Mutating a nanobody against a T9SS sorting domain

The target is the T9SS type A sorting domain-containing protein from Ignavibacterium sp.

Target sequence: MGKGMITANTSDYHLNENYPNPFNPITKIRFVIPNEVRNLKDFSSQAPRNDNALVTLKVYDILGNEIATLVNEEKPAGVYEVEFNASNLPSGVYIYKLQAGSFIDVKKMILSK

Starting nanobody, the binder, numbered sequentially along its chain: EVQLVESGGGLVQPGGSLRLSCAASGVTFSNYDGGWFRQAPGKGREFVATHVNVGGGYRTNYADSVKGRFTISRDNAGNSVYLQMNSLRAEDTAVYYCLFIREGTSPSNRLYYYWGQGTQVTVSS

The two are predicted to dock like this:
């Protein structure tokens, strides 16, 4: 657990509810990138082990405006936690969206200053 | 099909009170979180209050400008959310919108949200 990776259930992509929620002004968002099963048709002699997925985690307001990008990089399989600091934002409902390959998930969070 | 209908708006003097109602049809409200937002002329829509389920319990949250004056409540049996507005001020003048929102249950969890059509609140002497 203290080894730089939290190994929970890594067999599936997962986007957790943020905590705390409601938050003021800081919350944490946890997500899981599983071990990939490569398409065997892609046999270009590259080993299909654990290619990093491009992961984006973005925050939007309820009107759909993009507010922040918290993650935009390749990530290996694992459990991740990122911090969102909304000090400069008004109270309200915000949406965070995880995209990793073909996986997409969205959740809401409540900023209550 | 989901419809949200706000009611209870009107003209009121400063210091007065109004109670807004938002009644839903086509959904079971107990599966949703509720909220109120408002839009004053020439401004964007801003947060007023929410009544949300967090960790199995409901919490209420308010914009700083309305704390202590406004109270959000819900009636799951009546598929409704309410906003009690006390000690109204001129700056509370706006169209008030209710919001119902919930997360989906699939691996591609989606947000489902519905806005009402709005009810006008005018605070003027």
């Amino acid at each position: 657990m203290g080894k730089g990776m939290i190994t929970a259930n890594t067999s599936d992509y997962h986007l957790n509810e943020n905590y705390p929620n409601p938050f003021n002004p800081i919350t944490k968002i946890r997500f899981v990138i599983p071990n990939e099963v490569r398409n065997l048709k892609d046999f270009s002699s590259q080993a299909p082990r654990n290619d990093n997925a491009l992961v984006t985690l973005k925050v939007y307001d309820i009107l759909g405006n993009e507010i922040a990008t918290l993650v935009n990089e390749e990530k290996p399989a694992g459990v991740y936690e990122v911090e969102f600091n909304a000090s400069n934002l008004p109270s309200g409902v915000y949406i965070y969206k995880l995209q990793a390959g073909s996986f997409i998930d969205v959740k809401k969070m409540i900023l209550s200053k | 099909e989901v419809q949200l209908v706000e009611s209870g708006g009107g003209l009121v003097q400063p210091g007065g009170s109004l109670r807004l109602s938002c009644a839903a049809s086509g959904v079971t409200f107990s599966n949703y979180d509720g909220g109120w937002f408002r839009q004053a002329p020439g401004k964007g829509r801003e947060f007023v209050a929410t009544h949300v389920n967090v960790g199995g319990g409901y919490r209420t949250n308010y914009a700083d400008s309305v704390k202590g004056r406004f109270t959000i409540s819900r009636d799951n049996a009546g598929n409704s959310v309410y906003l009690q507005m006390n000690s109204l001020r001129a700056e509370d003048t706006a169209v008030y919108y209710c919001l119902f929102i919930r997360e989906g249950t699939s691996p591609s969890n989606r947000l489902y949200y519905y806005w009402g059509q709005g009810t006008q609140v005018t605070v003027s002497s």

All structures and binding outcomes here are computational predictions, and none has been measured.

The first variant changes the binder's Thr50 to Leu and Val52 to Trp, both in CDR2. Thr50 only grazes the target's Val93 and Ile110, while Val52 rests on the target's Pro22 and Ile110. Together the mutations are expected to improve binding greatly. Leu50 now packs against Val93 and Ile110, and Trp52 keeps valine's partners. Larger nonpolar side chains probably cover this hydrophobic surface better, though their separate contributions are unknown. This becomes the working design.

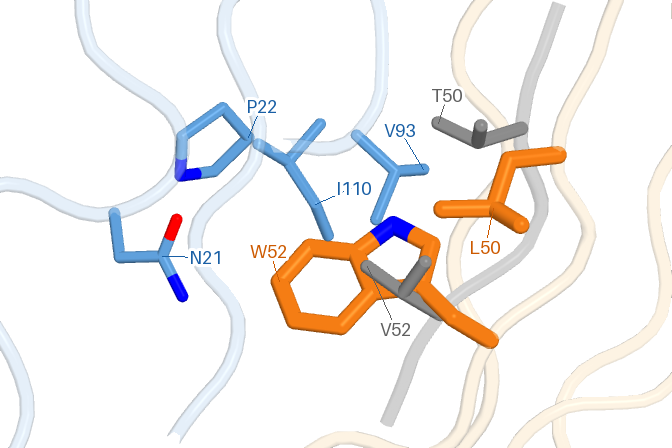
Thr50 to Leu and Val52 to Trp near the target's Asn21, Pro22, Val93 and Ile110, with old side chains gray, new ones orange and target residues blue. Throughout, dashed lines are the polar contacts of just the one model drawn; the text follows the consensus of the predictions, so the two can differ.

In CDR3, the binder's Glu103 goes to Leu. The glutamate lies against the target's Lys107 and Lys108 and hydrogen bonds to the backbone of Lys108. Against the target, the Leu form is predicted to perform far worse than the working design. No reliable bound arrangement emerges. Leucine offers neither a side-chain hydrogen bond nor a negative charge for the lysines, which may explain the loss.

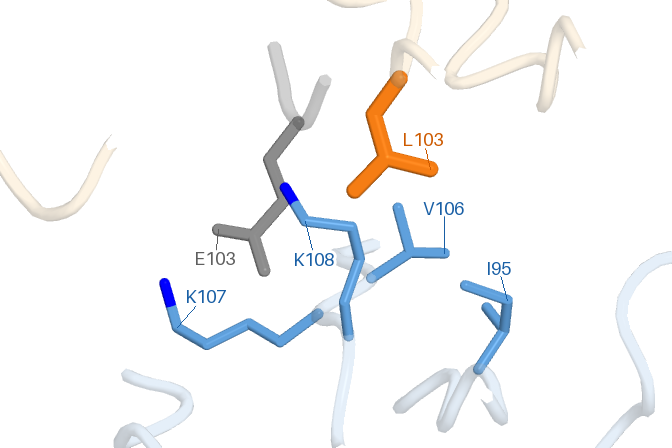
Glu103 to Leu beside the target's Ile95, Val106, Lys107 and Lys108.

The binder's Leu50, which packs on the target's Val93 and Ile110, is changed to Ser. In the model, this seems to diminish affinity. Serine barely reaches Ile110, and the binder's Trp52 trades the target's Pro22 for Val93 and Lys108. A small polar group likely leaves the hydrophobic patch poorly covered, so Leu50 stays.

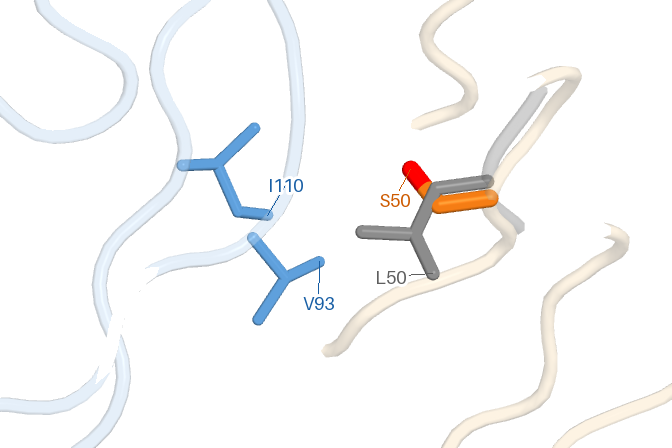
Leu50 to Ser with the target's Val93 and Ile110.

Two CDR3 mutations come together, Pro107 to Gly and Tyr112 to Lys. The proline sits against the target's Phe103 and Asp105, while the tyrosine has no lasting contact. The variant's predicted affinity decreases. Gly107 only brushes the target's Ile104, Lys112 finds no steady partner, and the binder's Ser106 loses its hydrogen bond to the target's Asp105. Exchanging rigid proline for flexible glycine may loosen the loop, but the lysine could also contribute. Neither is kept.

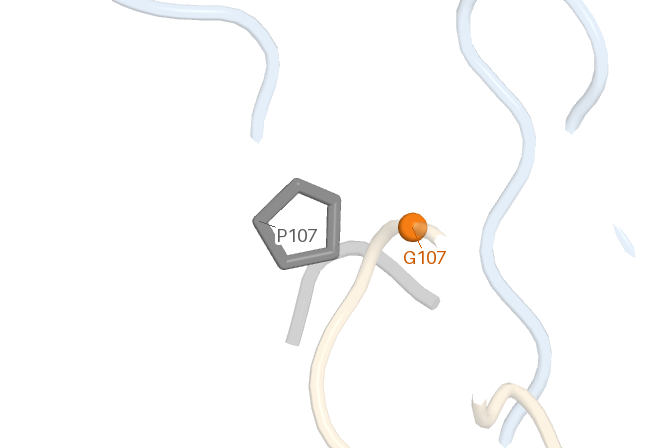
Pro107 to Gly, with the old binder laid onto the new pose and no target residue close enough to draw.

In CDR1, the binder's Asp33, which forms a salt bridge with the target's Lys108, goes to Arg. This is expected to weaken binding severely. The model cannot place the binder with confidence. Reversing the charge probably turns attraction to the lysine into repulsion, while also adding bulk. Asp33 remains.

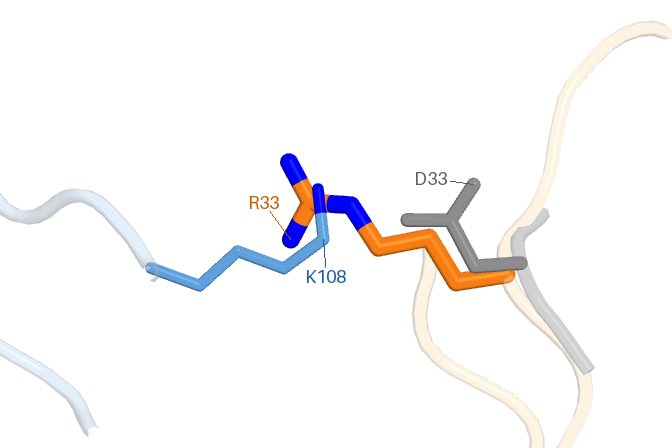
Asp33 to Arg near the target's Lys108, with the variant laid onto the earlier design's pose.

The binder's Glu103, with its packing on the target's Lys107 and Lys108 and its backbone hydrogen bond, is now changed to Trp. The Trp form is computed to perform much worse than the working design, and its placement is again uncertain. Aromatic rings can pair favorably with lysines, but here a large ring appears no better than leucine at replacing the carboxylate.

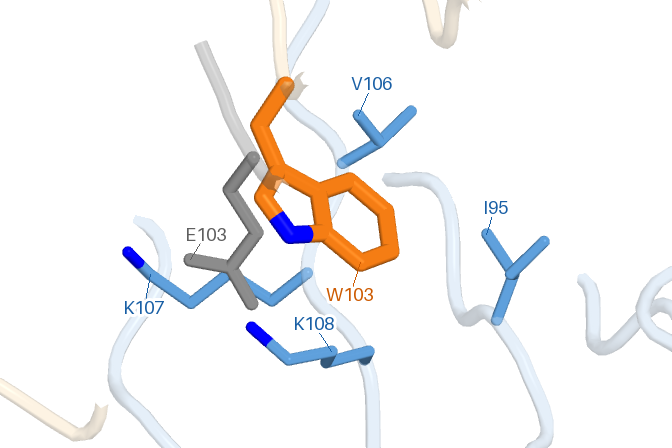
Glu103 to Trp among the target's Ile95, Val106, Lys107 and Lys108.

The binder's Arg59, a CDR2 residue resting on the target's Pro22, goes to Gly. This seems to leave predicted affinity intact. Glycine makes no steady contact, while the binder's framework Asn61 gains a hydrogen bond to the backbone of the target's Leu111 and packs on its Ser112. The arginine's contact may be worth little, or these gains may offset its loss. The working design keeps Arg59.

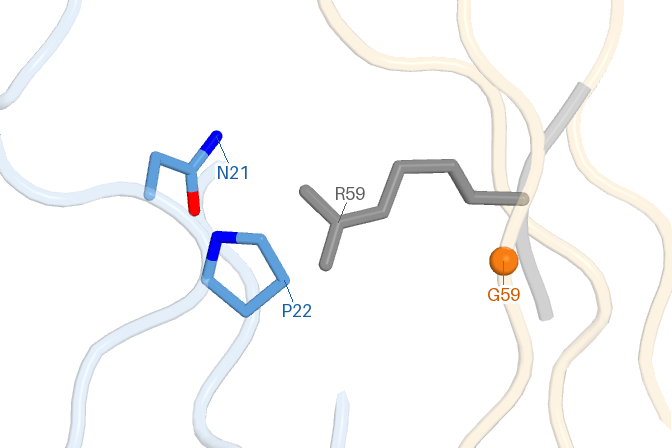
Arg59 to Gly near the target's Asn21 and Pro22.

The binder's Glu103 goes to Asp, shortening the side chain that lies along the target's Lys107 and Lys108. The variant's computed affinity decreases. Asp103 forms a salt bridge with Lys108 but lacks glutamate's packing and backbone hydrogen bond, and the binder's Pro107 and Ser108 lose contacts with the target's Asp105. The drop is smaller than with Leu or Trp, suggesting that charge does much of the work and reach adds to it. Glu103 stays.

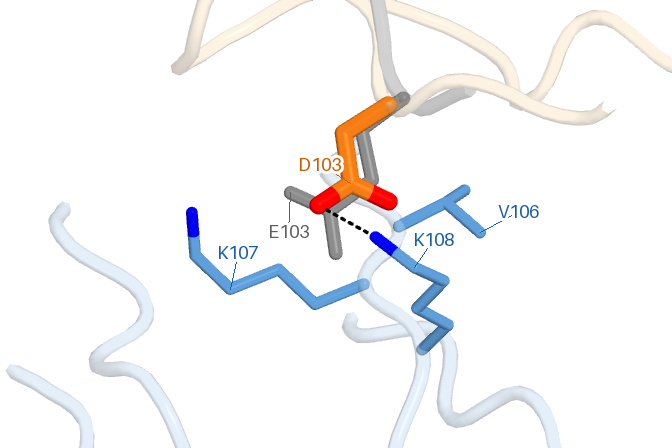
Glu103 to Asp beside the target's Val106, Lys107 and Lys108.

Another variant pairs Asp33 to Glu with Pro107 to Gly. The binder's aspartate bridges to the target's Lys108, and its proline packs on the target's Phe103 and Asp105. The pair is expected to weaken binding sharply. Glu33 keeps the salt bridge, but Gly107 has no stable contact, and the binder's Ser106 and Ser108 lose hydrogen bonds to the target strand carrying Asp105 and Val106. The loop seems to slip from that strand, though either mutation could be responsible. Both are dropped.

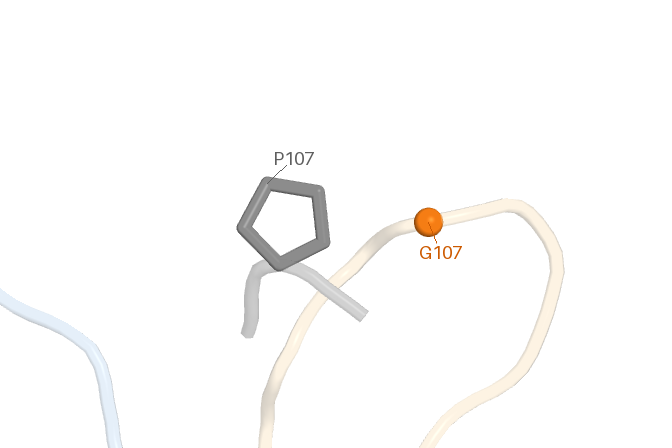
Pro107 to Gly, with the old binder superimposed on the new pose and no target residue near enough to show.

The binder's Pro107 is changed to Ile, along with Tyr112 to His. Of the old residues, only the proline has steady contacts, with the target's Phe103 and Asp105. This form is predicted to perform worse than the working design and is set aside. Neither new residue holds onto the target, and the same serine hydrogen bonds disappear. Proline's ring may shape the loop in a way that nonpolar bulk cannot, although the histidine's effect is not separated out.

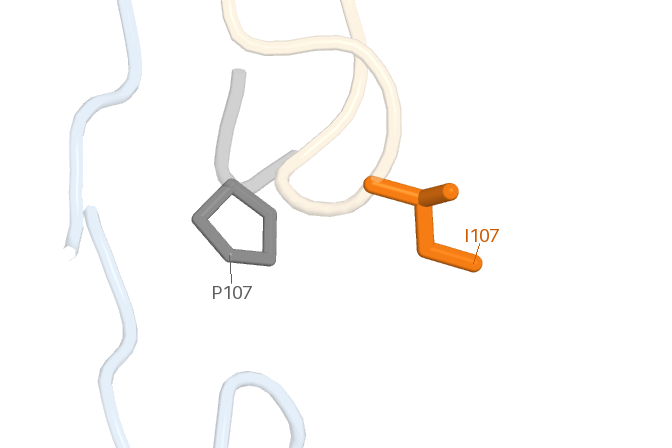
Pro107 to Ile, with the old binder laid onto the new pose and no target residue within drawing range.

In CDR2, Leu50 returns to Thr while Tyr58 goes to Arg. The leucine covers the target's Val93 and Ile110, and the tyrosine has no regular partner. In the prediction, the pair seems to diminish affinity greatly. Thr50 just grazes Ile110, Arg58 makes no steady contact, and the binder's Trp52 again leaves the target's Pro22. The resemblance to Ser50 points to lost hydrophobic packing, but Arg58 may add to the cost. The working design is unchanged.

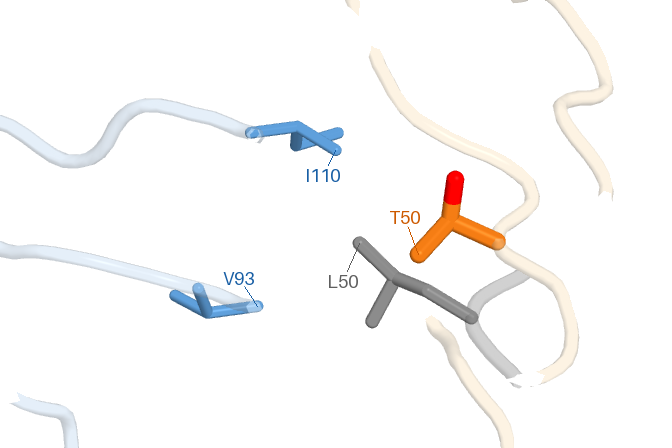
Leu50 to Thr with the target's Val93 and Ile110.

The binder's Arg102, a CDR3 residue with no steady target contact, goes to Tyr. The variant's predicted affinity increases. Tyr102 has no steady contact either, but the neighboring Ile101 now packs on the target's Ile62, Val93 and Lys108, while the binder's Asn61 and Lys67 lose hydrogen bonds. The benefit is presumably indirect, perhaps from reshaping the loop or removing a positive charge near a lysine-rich surface. Tyr102 joins the working design.

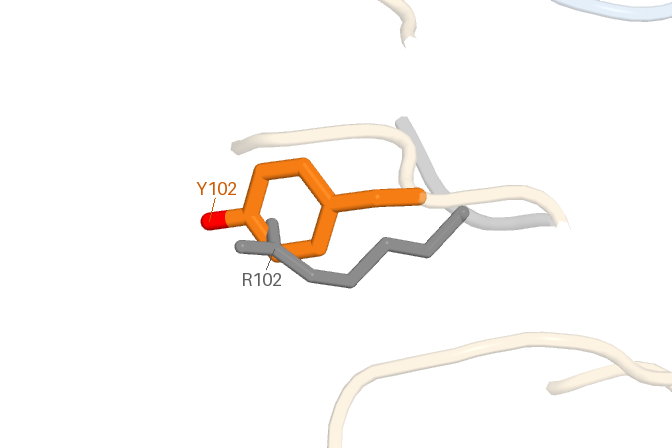
Arg102 to Tyr, with no target residue close enough to draw.

The binder's Ser108, which lightly touches the target's Phe103, Ile104 and Asp105, goes to Gly. This is expected to leave binding about as it is. Glycine keeps those light contacts, so the serine side chain probably adds little. The binder's Ser106 loses hydrogen bonds and its Pro107 leaves Phe103, a caution that a lost contact need not carry a cost. Ser108 is retained.

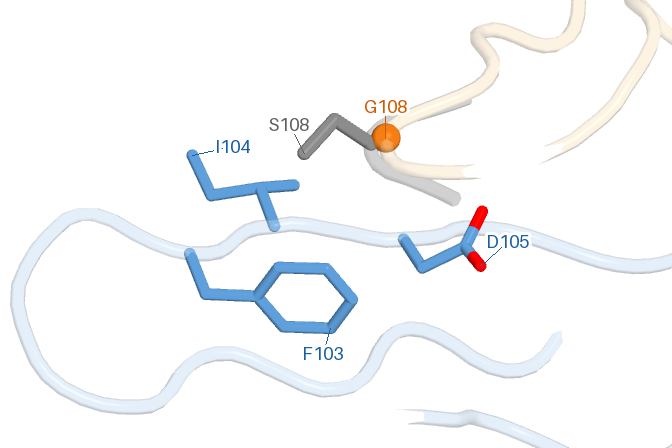
Ser108 to Gly alongside the target's Phe103, Ile104 and Asp105.

In CDR3, Glu103 to Tyr comes with Thr105 to Ser. The glutamate packs on the target's Lys107 and holds its Lys108 through a salt bridge and a backbone hydrogen bond, while the threonine has no lasting contact. This form is modelled as performing far worse than the working design, with no dependable placement on the target. Given the Leu and Trp results, losing the carboxylate is the likelier cause, though Ser105 is never tested alone.

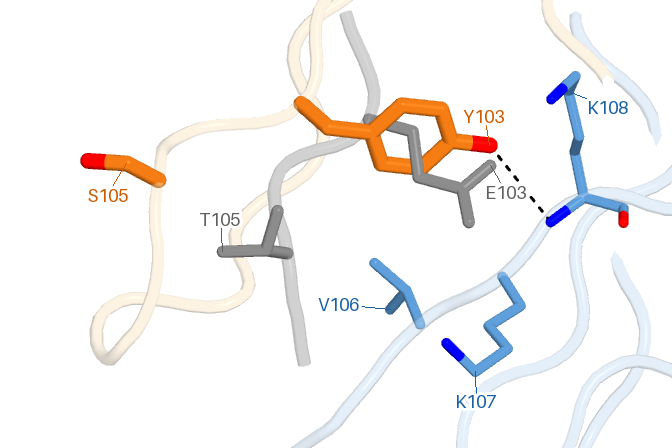
Glu103 to Tyr and Thr105 to Ser near the target's Val106, Lys107 and Lys108.

The binder's Tyr113, a CDR3 residue packed on the target's Ile62 and Ile95, goes to Arg. This seems to enhance computed affinity. Arg113 keeps both contacts and adds a hydrogen bond to the backbone of Ile62, although the binder's Ile101 loses some packing. Arginine likely suits the site because its carbon chain can lie on the isoleucines while its tip reaches a backbone carbonyl. It is carried into the working design.

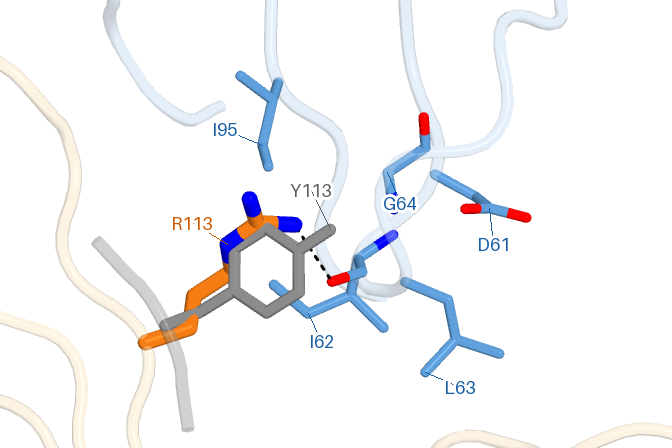
Tyr113 to Arg among the target's Asp61, Ile62, Leu63, Gly64 and Ile95.

The binder's Arg59, still resting on the target's Pro22, goes to Leu. The variant's predicted affinity decreases steeply, and no trustworthy complex is obtained. Glycine was tolerated here in an earlier working design, so losing arginine is unlikely to be the whole reason. A branched nonpolar side chain may fit badly, but the contacts do not explain the result. Arg59 stays.

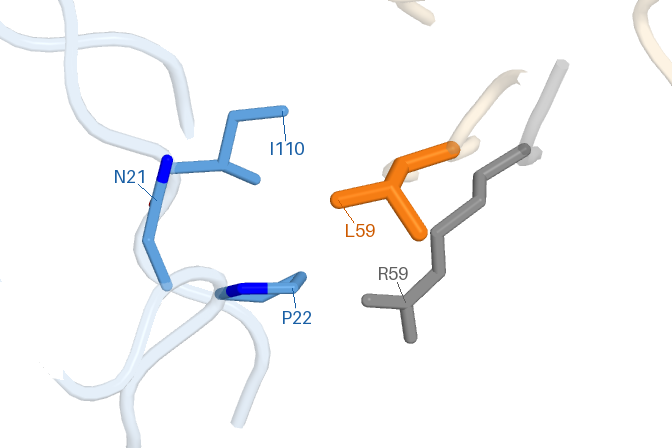
Arg59 to Leu near the target's Asn21, Pro22 and Ile110.

The best design overall carries Thr50 to Leu, Val52 to Trp, Arg102 to Tyr and Tyr113 to Arg. It is predicted to bind far better than the starting nanobody, with a confidently modelled interface.

Final sequence: EVQLVESGGGLVQPGGSLRLSCAASGVTFSNYDGGWFRQAPGKGREFVALHWNVGGGYRTNYADSVKGRFTISRDNAGNSVYLQMNSLRAEDTAVYYCLFIYEGTSPSNRLYRYWGQGTQVTVSS

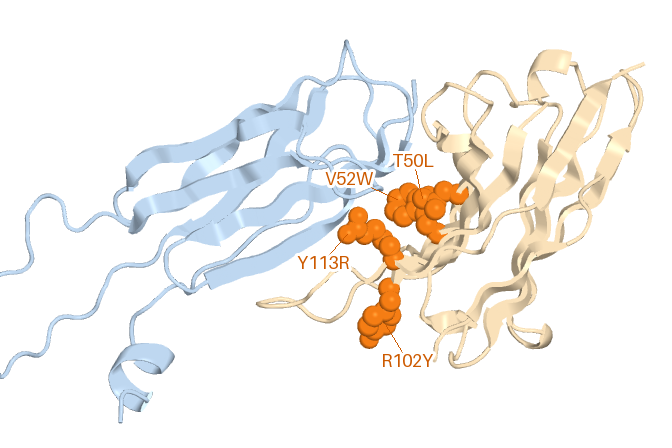
The final complex, with the target pale blue, the binder pale orange and side chains that differ from the start as orange spheres.

The predictions favor a binder that meets the target's Lys108 with acidic side chains, Asp at binder position 33 and Glu at 103. They also favor nonpolar cover for the target's Val93, Ile110 and Pro22, supplied by Leu50 and Trp52, the latter introduced only alongside the leucine. Around the target's Ile62, Leu63 and Ile95, framework residues including Phe37 and Trp115 provide packing, and the binder's Arg113 combines packing with a backbone hydrogen bond. Tyr is preferred to Arg at binder position 102, apparently indirectly. The binder's Pro107 looks worth keeping, though it was only ever changed with another residue.

The same predictions argue against Arg at binder position 33, an uncharged or shorter side chain at 103, a small polar one at 50, and Leu at 59. Glycine is tolerated at binder positions 59 and 108 but brings no predicted gain.